User: The target is Tubby C 2 from Staphylococcaceae: MRHYYWELDKRHNKRNVYITDEADNRIGEVKLSNEAGFDEKNSYTFTFKDNDTYFLGLKKRRFKDMNVARYRMIFRGEKFKLRERKIHNIMNFRVDGIINETLYVFKENATGVVEMIKNNTIIGRITDDEIVLNDNAERYEISVLIMMYFMFKLYKREDIPLKKYL

The starting binder is this nanobody, numbered sequentially along its chain: EVQLVESGGGLVQPGGSLRLSCAASGFTNDDYSRAWFRQAPGKEREFVAESVIGDPAVYGASVVGRFTMSRDDSKNTVYLQMNSLRAEDTAVYYCAAGDFDDDDPNKDYWGQGTLVTVSS

A model of the two together, with the target as the first chain:
Amino acid sequence: MRHYYWELDKRHNKRNVYITDEADNRIGEVKLSNEAGFDEKNSYTFTFKDNDTYFLGLKKRRFKDMNVARYRMIFRGEKFKLRERKIHNIMNFRVDGIINETLYVFKENATGVVEMIKNNTIIGRITDDEIVLNDNAERYEISVLIMMYFMFKLYKREDIPLKKYL
Amino acid sequence: EVQLVESGGGLVQPGGSLRLSCAASGFTNDDYSRAWFRQAPGKEREFVAESVIGDPAVYGASVVGRFTMSRDDSKNTVYLQMNSLRAEDTAVYYCAAGDFDDDDPNKDYWGQGTLVTVSS
């Protein structure tokens, strides 16, 4: 398992969130991204040190009152759809999607931890304190877990202030 | 070619019930959303209900508790059971299939609509 950590750049009130490895090396940065058709306050890029860039955005609603959140993952010119799933009247965060022909599920567990599930196997988890992934995680898997955590924070926003984490 | 055909619309009194059906043909993928929308004259199209295989249906705020969406996958058909009907439920009801992401509207499929009139 690889461990990564949040690093906040507090200078000039910028929303700069860096990710560091166990050796305190920065591996990349999360930024807000303003793309046509997406919610400008809830769309992100994760950029690795070599400028390899991954996008995750919250789609603007196409129809009034449609209450299922829809997301798009974009990298290397390819686009992938993810959407909120509502299961059995349970008010838990859950997002499902197919990225590179593989099914991913992001869900809150019983302790409030967001888990990343690949084909029914937990491959990572993320909290305010750390990010944990399998040693062989792909760059897009690292990126989407990190950015999806902000979507989880949005989901919880009515109950919890989110400013300290972005 | 994907085709959706609604049926079951008509005239009904306030407080009454009506059941709409939407038969689909031409689907080659069973991983899809089915949905109901409605449009009253001079108003924007309004979301009514959505069902994805394996999930409970999701409803618009104006119909929750009164309308129930169901599926019969052996017949490629979805239903909308409308109870406790009100005058404001008067609209053309549309069945839809696909995803409702606005990236590629050519992957959205719509029926022609069925009229529901709620009047004394």

Expert: All the structures and effects that follow are computed predictions, not measurements, and real binding may differ.

User: I wonder if you could help me understand the effect of Ser33 to Gln on how well the binder recognises the target.

Expert: Predicted recognition is essentially the same, so the starting design remains the reference. In CDR1, Ser33 only grazes target Arg83, and Gln only grazes target Arg70. The binder's CDR2 gains backbone hydrogen bonds to target Arg83 and Arg85, while the salt bridge to Arg83 passes from binder Glu50 to Asp55, with no apparent net benefit.

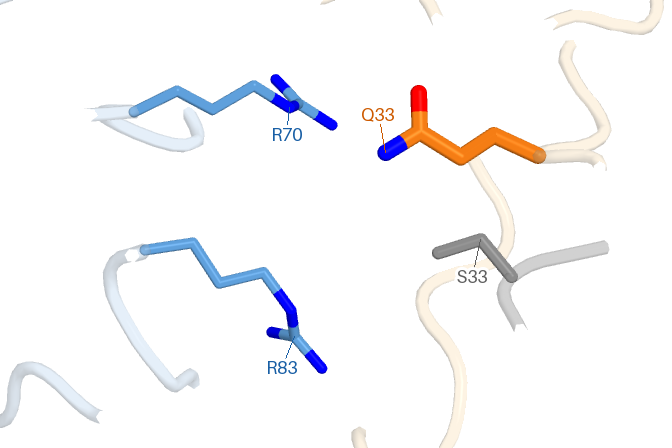
Ser33 to Gln near target Arg70 and Arg83, with the old side chain gray, the new one orange and target residues blue. Dashes in these pictures mark polar contacts in a single prediction; only those that persist from model to model count as bonds in the text.

User: Is binding worse or better with Ser33 to Asp, Tyr59 to Trp, Asp101 to Pro and Asp103 to Gln together?

Expert: Worse, by prediction, and the mutant cannot be placed reliably on the target. In the reference's CDR3, Asp101 rests against target Lys81 and Asp103 forms a salt bridge with target Lys59, whereas Ser33 and Tyr59 make only glancing contact. Removing acids near lysines may be costly, but no change is tested alone.

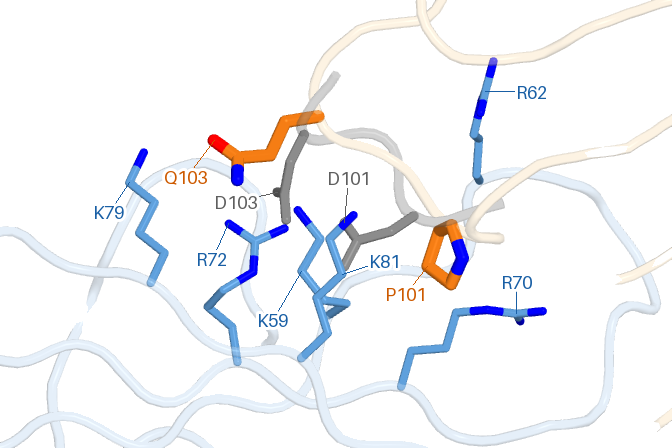
Asp101 to Pro and Asp103 to Gln, overlaid on the reference pose near target Lys59 and Lys81.

User: How would Pro56 to Val change the binder's engagement with the target?

Expert: It is predicted to weaken engagement, leaving no dependable pose. Pro56, in CDR2, just brushes target Lys86 and His88. Such light contact explains little, though Val may give up proline's backbone restraint without adding a useful interaction.

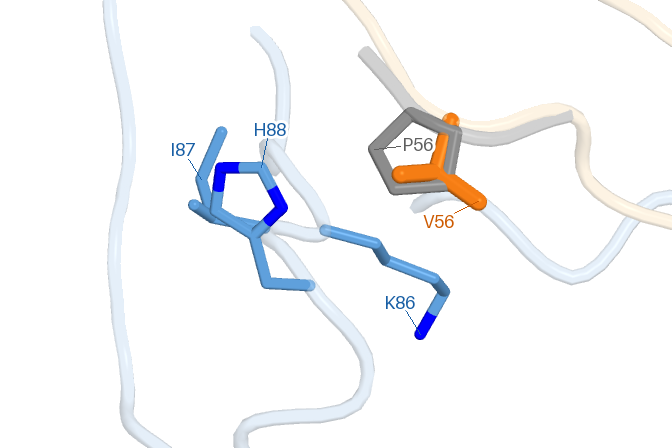
Pro56 to Val, overlaid on the reference pose near target Lys86 and His88.

User: Would you be able to tell me whether Ser33 to Tyr damages the interface?

Expert: No, predicted binding holds about level, and the reference stays. Unlike Ser, the Tyr ring lies against target Arg62 and Phe63, and the binder shifts position. CDR2 gains hydrogen bonds, but binder Phe47 leaves target Met66 and binder Glu50 loses its salt bridge to target Arg70. Gains and losses seem to cancel.

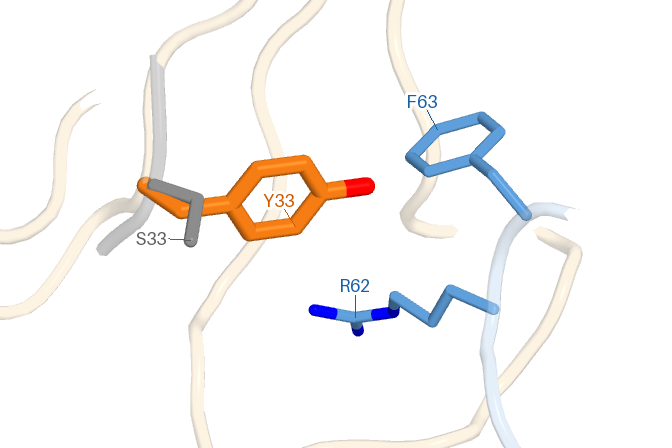
Ser33 to Tyr near target Arg62 and Phe63, with the old binder overlaid on the new pose.

User: After Val52 to Phe, does the binder bind more or less avidly?

Expert: Far more avidly, the prediction suggests, and this mutant becomes the reference. Val52 in CDR2 hardly reaches target Arg83, whereas Phe packs against both Arg83 and Arg85. An aromatic ring suits arginine's flat, charged end and long stem. Nearby, binder Asp55 and Pro56 settle against target Lys86, with Asp55 hydrogen bonding to its backbone, although binder Asp101 stops packing against target Lys81.

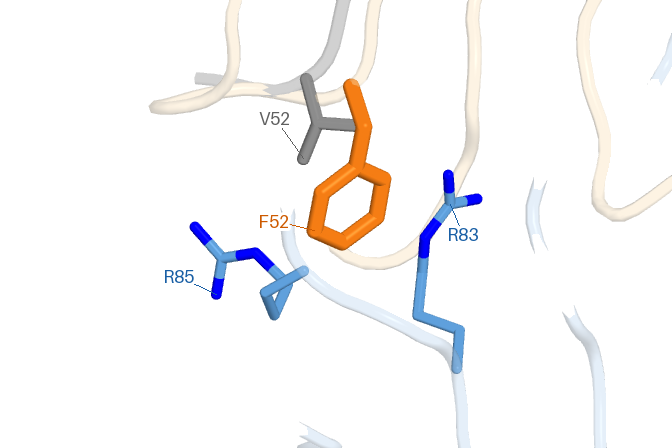
Val52 to Phe beside target Arg83 and Arg85.

User: Would you expect Pro105 to Gln to help this binder engage the target?

Expert: No, it is expected to hinder engagement severely, and no reliable pose emerges. Pro105 in CDR3 has no lasting contact with the target, so contacts do not explain this. Proline may help shape the loop in this particular sequence.

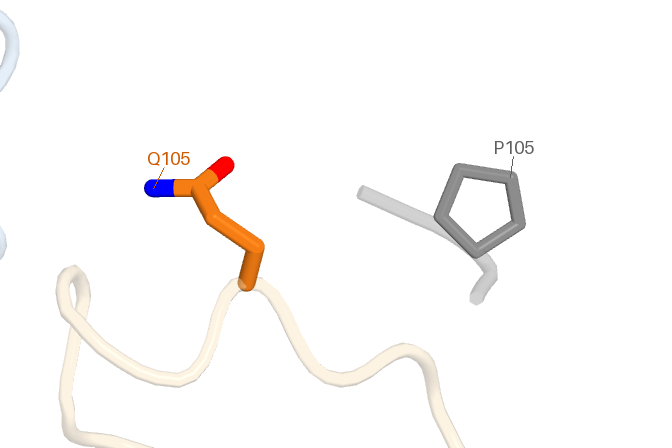
Pro105 to Gln, overlaid on the reference pose, with no target residue close enough to draw.

User: What happens to recognition with Asp31 to Thr, Asp55 to Gly, Tyr59 to Asn and Phe100 to Leu?

Expert: Predicted recognition suffers greatly, and the mutant's placement is uncertain. Gly cannot reproduce Asp55's salt bridge to target Arg85 or its side-chain hydrogen bond to the Lys86 backbone. Leu removes the CDR3 ring that rests on target Met66, while Asp31 and Tyr59 have little contact to lose. The changes at 55 and 100 are plausible causes, but neither is isolated.

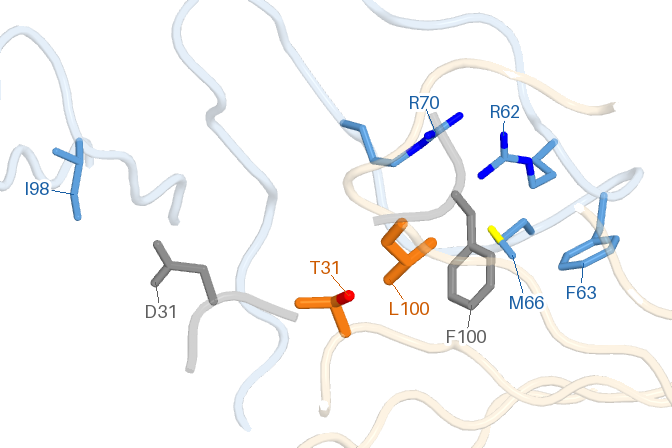
Phe100 to Leu and Asp31 to Thr, with target Phe63, Met66 and Ile98.

User: Is binding worse or better with Phe52 to Glu?

Expert: Much worse in the prediction, with no trustworthy pose. Phe52 lies against target Arg83 and Arg85, so an acid might seem a natural substitute. The result suggests that this spot needs a ring's broad surface more than an opposite charge.

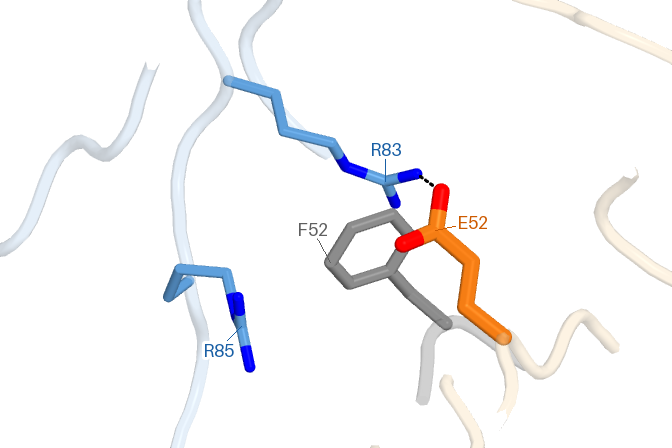
Phe52 to Glu beside target Arg83 and Arg85.

User: How would Phe100 to Tyr change engagement?

Expert: It sharply weakens predicted engagement. Phe100 sits against target Met66, whereas Tyr lies against target Arg70 and the binder shifts. Binder Asp55 loses its hold on target Lys86, and binder Asp99 loses its backbone hydrogen bond to Arg70. The added hydroxyl may be poorly accommodated at the hydrophobic patch around Met66.

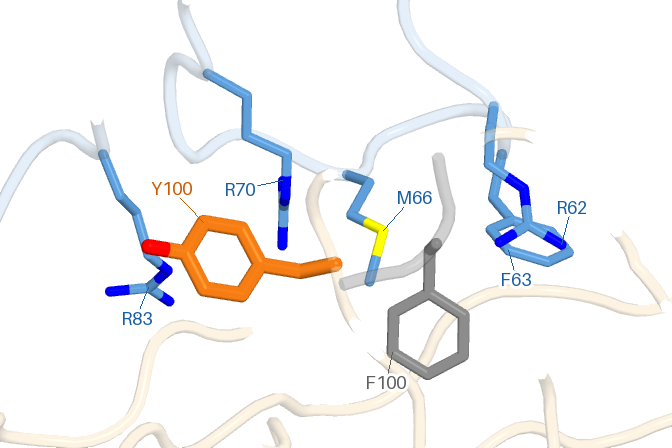
Phe100 to Tyr near target Phe63, Met66 and Arg70.

User: Could you tell me whether Val58 to Leu damages the interface?

Expert: No, binding is predicted to hold, though without a gain, so the reference stays. Val58 in CDR2 packs against target Val68 and Lys86, while the longer Leu meets Met66 and Asn67 instead. Binder Pro56 also slips off target His88. This looks like an even exchange of packing partners.

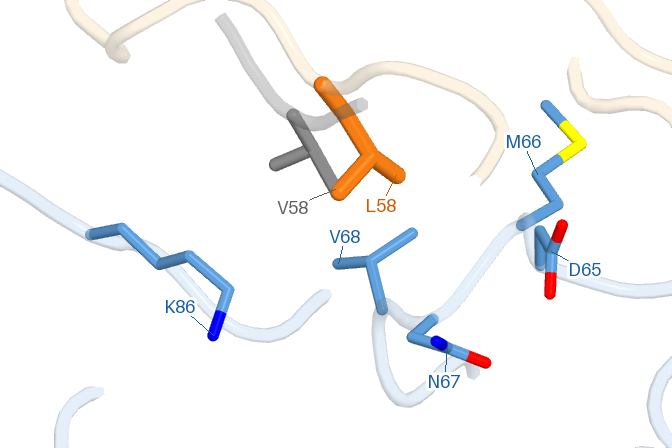
Val58 to Leu among target Met66, Asn67, Val68 and Lys86.

User: After Pro56 to Glu, does the binder bind more or less avidly?

Expert: More avidly, by prediction, making this the new reference. Pro56 only packs against target Lys86 and His88. Glu keeps the His88 packing, hydrogen bonds to that residue, and forms a backbone-to-backbone hydrogen bond with Lys86. Replacing proline frees a backbone NH, but Val does that too and fares worse in the starting design, so the polar side chain probably matters, perhaps along with Phe52.

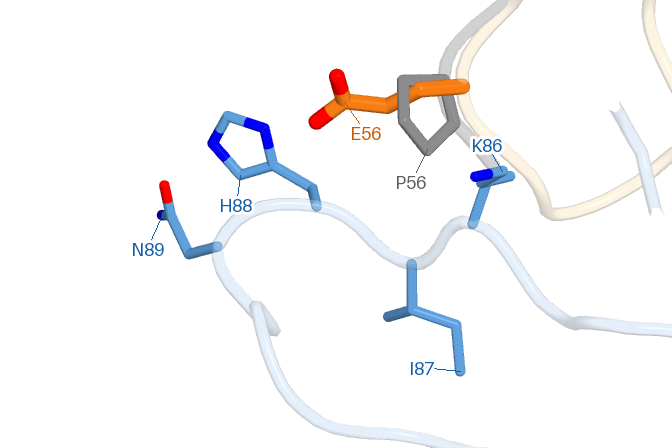
Pro56 to Glu beside target Lys86 and His88.

User: Would you expect Ser33 to Leu, Glu56 to Leu, Asp99 to Glu and Phe100 to Tyr to help?

Expert: No, together they are expected to hinder engagement badly, and no convincing pose appears. Leu56 cannot form side-chain hydrogen bonds with target His88. Lengthening Asp99 may disturb its salt bridges to target Arg72 and Lys81, while Ser33 has little contact at stake. Tyr100, replacing the Phe against target Phe63 and Met66, is already unfavorable alone, but the blame here cannot be divided.

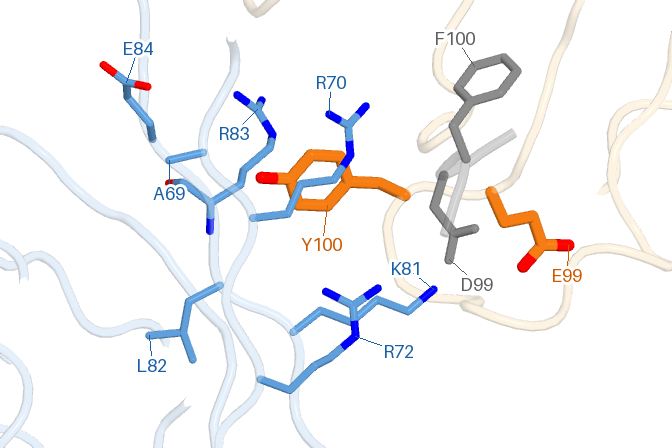
Phe100 to Tyr and Asp99 to Glu, overlaid on the reference pose near target Arg70, Arg72 and Lys81.

User: Could you help me understand how Asp55 to Trp, Asp101 to Gln, Asp102 to Tyr and Asp103 to Trp affect recognition?

Expert: Predicted recognition suffers heavily, with no settled pose. Each of these aspartates forms salt bridges with the target: Asp55 with Arg85, Asp101 with Arg72, Asp102 with Lys59, and Asp103 with Lys59 and Lys79. Trading them for neutral, mostly bulky side chains probably spoils the charge match with this basic surface, though their individual shares are unknown.

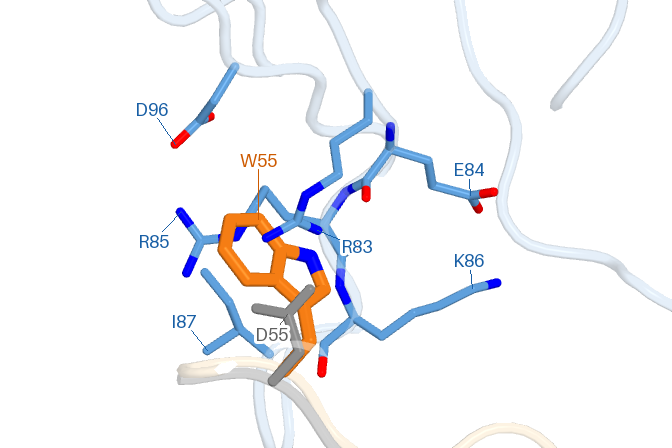
Asp55 to Trp, overlaid on the reference pose near target Arg83, Arg85 and Lys86.

User: Is binding worse or better with Ser33 to Asn?

Expert: Worse, according to the prediction. Both side chains only skim target Arg70. Elsewhere, binder Tyr59 gains a backbone hydrogen bond to target Asn67, but binder Phe37 and Glu50 lose their packing against target Met66, and binder Glu46 approaches the like-charged target Asp65. Those indirect effects may account for the decline.

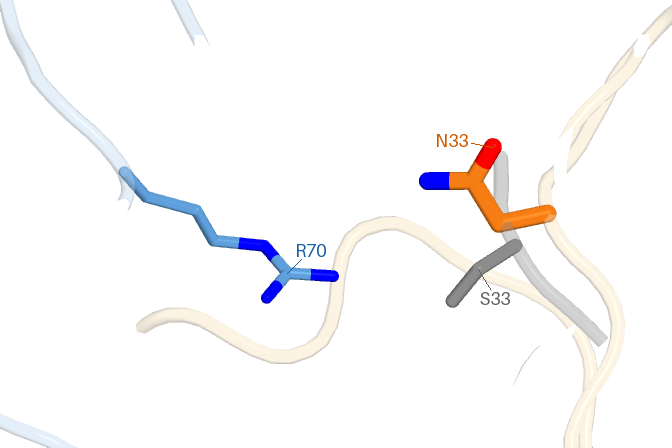
Ser33 to Asn near target Arg70.

User: How would Phe52 to Val, Glu56 to Pro, Phe100 to Gly and Asp101 to Glu change engagement?

Expert: They greatly weaken predicted engagement and leave the pose unresolved. Val52 and Pro56 undo the earlier gains at target Arg83, Lys86 and His88. Gly100 offers no side chain to cover target Phe63 and Met66. Glu101 keeps the charge that pairs Asp101 with target Arg72, but its own effect is hidden among the others.

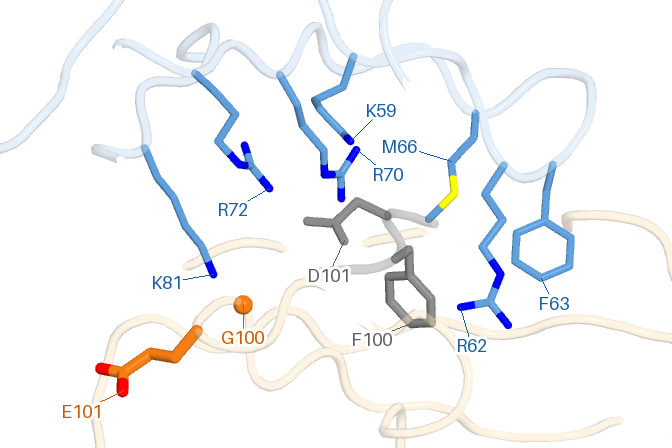
Asp101 to Glu and Phe100 to Gly, overlaid on the reference pose near target Phe63, Met66 and Arg72.

User: Do Arg34 to Met, Val58 to Thr, Phe100 to Trp and Pro105 to Gln damage the interface?

Expert: No, they are predicted to benefit binding, and all four enter the reference. Trp100 keeps Phe's packing against target Phe63 and Met66 and extends to Arg70. Thr58 trades contact with target Val68 for Asn67 and Lys86, hydrogen bonding to Asn67. Gln105 rests against target Arg62, which Pro only grazes, while neither Arg34 nor Met34 makes steady contact. Target Lys81 gains a salt bridge with binder Asp101, as Arg72 loses one with binder Asp99.

No single change can take the credit. Gln105 alone is strongly unfavorable in an earlier reference, so its effect may depend on the surrounding sequence.

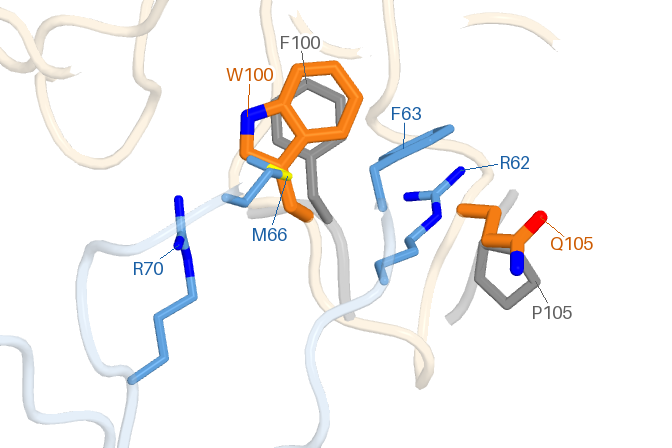
Phe100 to Trp and Pro105 to Gln beside target Arg62, Phe63, Met66 and Arg70.

User: After Glu50 to Trp, Phe52 to Trp, Asp55 to Glu and Asp108 to Glu, does the binder bind more or less avidly?

Expert: Far less avidly, the prediction indicates. Trp50 in CDR2 packs against target Met66 and Val68 but gives up Glu50's salt bridge to Arg70. Trp52 keeps target Arg83 but loses Phe's contacts with Val68 and Arg70. Glu55 and Glu108 preserve their predecessors' contacts. Despite some new polar contacts elsewhere, binder Thr58 and Asp99 lose hydrogen bonds to target Asn67 and Arg70. The bulky tryptophans may disrupt the fit around Arg70, though neither is tested alone.

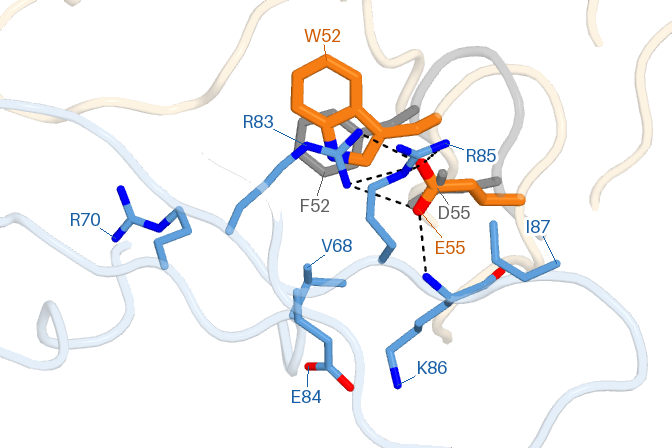
Asp55 to Glu and Phe52 to Trp near target Val68, Arg70, Arg83 and Arg85.

User: Would you expect Phe52 to Tyr to help?

Expert: No, predicted engagement is about the same, so Phe stays. Tyr keeps the packing against target Val68 and Arg83, and hydrogen bonds to Arg70 rather than packing against it. A few contacts appear elsewhere without clear benefit. The shared ring seems to be what counts.

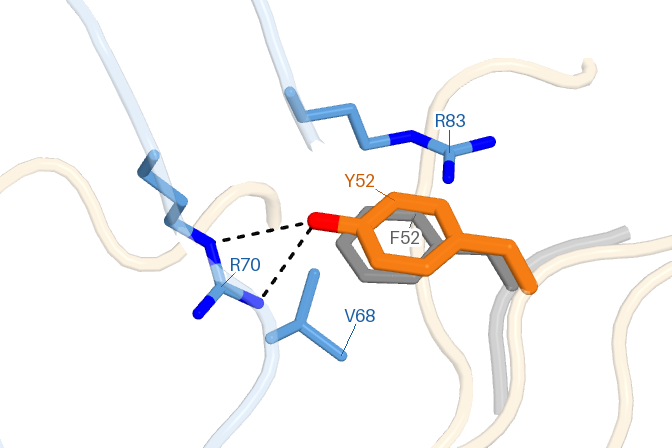
Phe52 to Tyr among target Val68, Arg70 and Arg83.

User: Which design comes out best, and what does this target want from a binder?

Expert: The best carries Arg34 to Met, Val52 to Phe, Pro56 to Glu, Val58 to Thr, Phe100 to Trp and Pro105 to Gln. Its interface is modelled with confidence, and its predicted binding is far better than the starting design's.

Its sequence is: EVQLVESGGGLVQPGGSLRLSCAASGFTNDDYSMAWFRQAPGKEREFVAESFIGDEATYGASVVGRFTMSRDDSKNTVYLQMNSLRAEDTAVYYCAAGDWDDDDQNKDYWGQGTLVTVSS

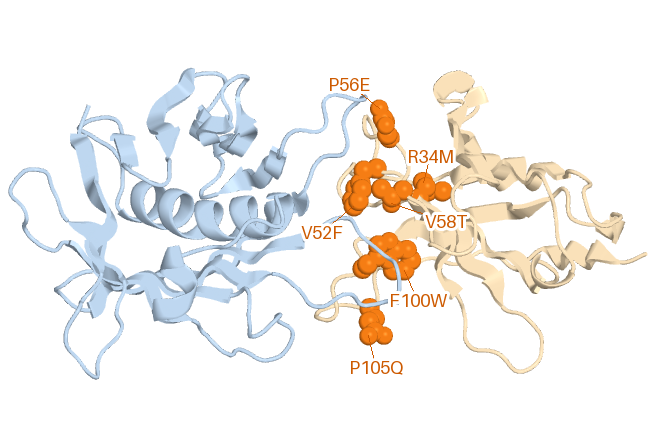
The final complex, with the target pale blue, the binder pale orange and side chains that differ from the start as orange spheres.

The predictions favor aromatic packing supported by acids. Binder position 52 suits Phe or Tyr against target Val68, Arg70 and Arg83. Position 100 suits Phe or, in the combination tested, Trp over target Phe63 and Met66, a patch also covered by the binder's framework Phe37, Phe47 and Trp110.

Binder Glu50 and Asp55 pair with target Arg70, Arg83 and Arg85, while binder Asp99, Asp101, Asp103 and Asp108 meet target Lys59, Arg62, Arg72 and Lys81. Hydrogen bonding side chains suit binder position 56, with Glu at target His88, and possibly 58, with Thr at target Asn67.

The predictions argue against Glu or Val at binder position 52, Val at 56, Tyr at 100, Asn at 33 and Gln at 105 on its own. They also discourage removing several acids at once or introducing Trp at both 50 and 52, though that evidence comes only from combined changes.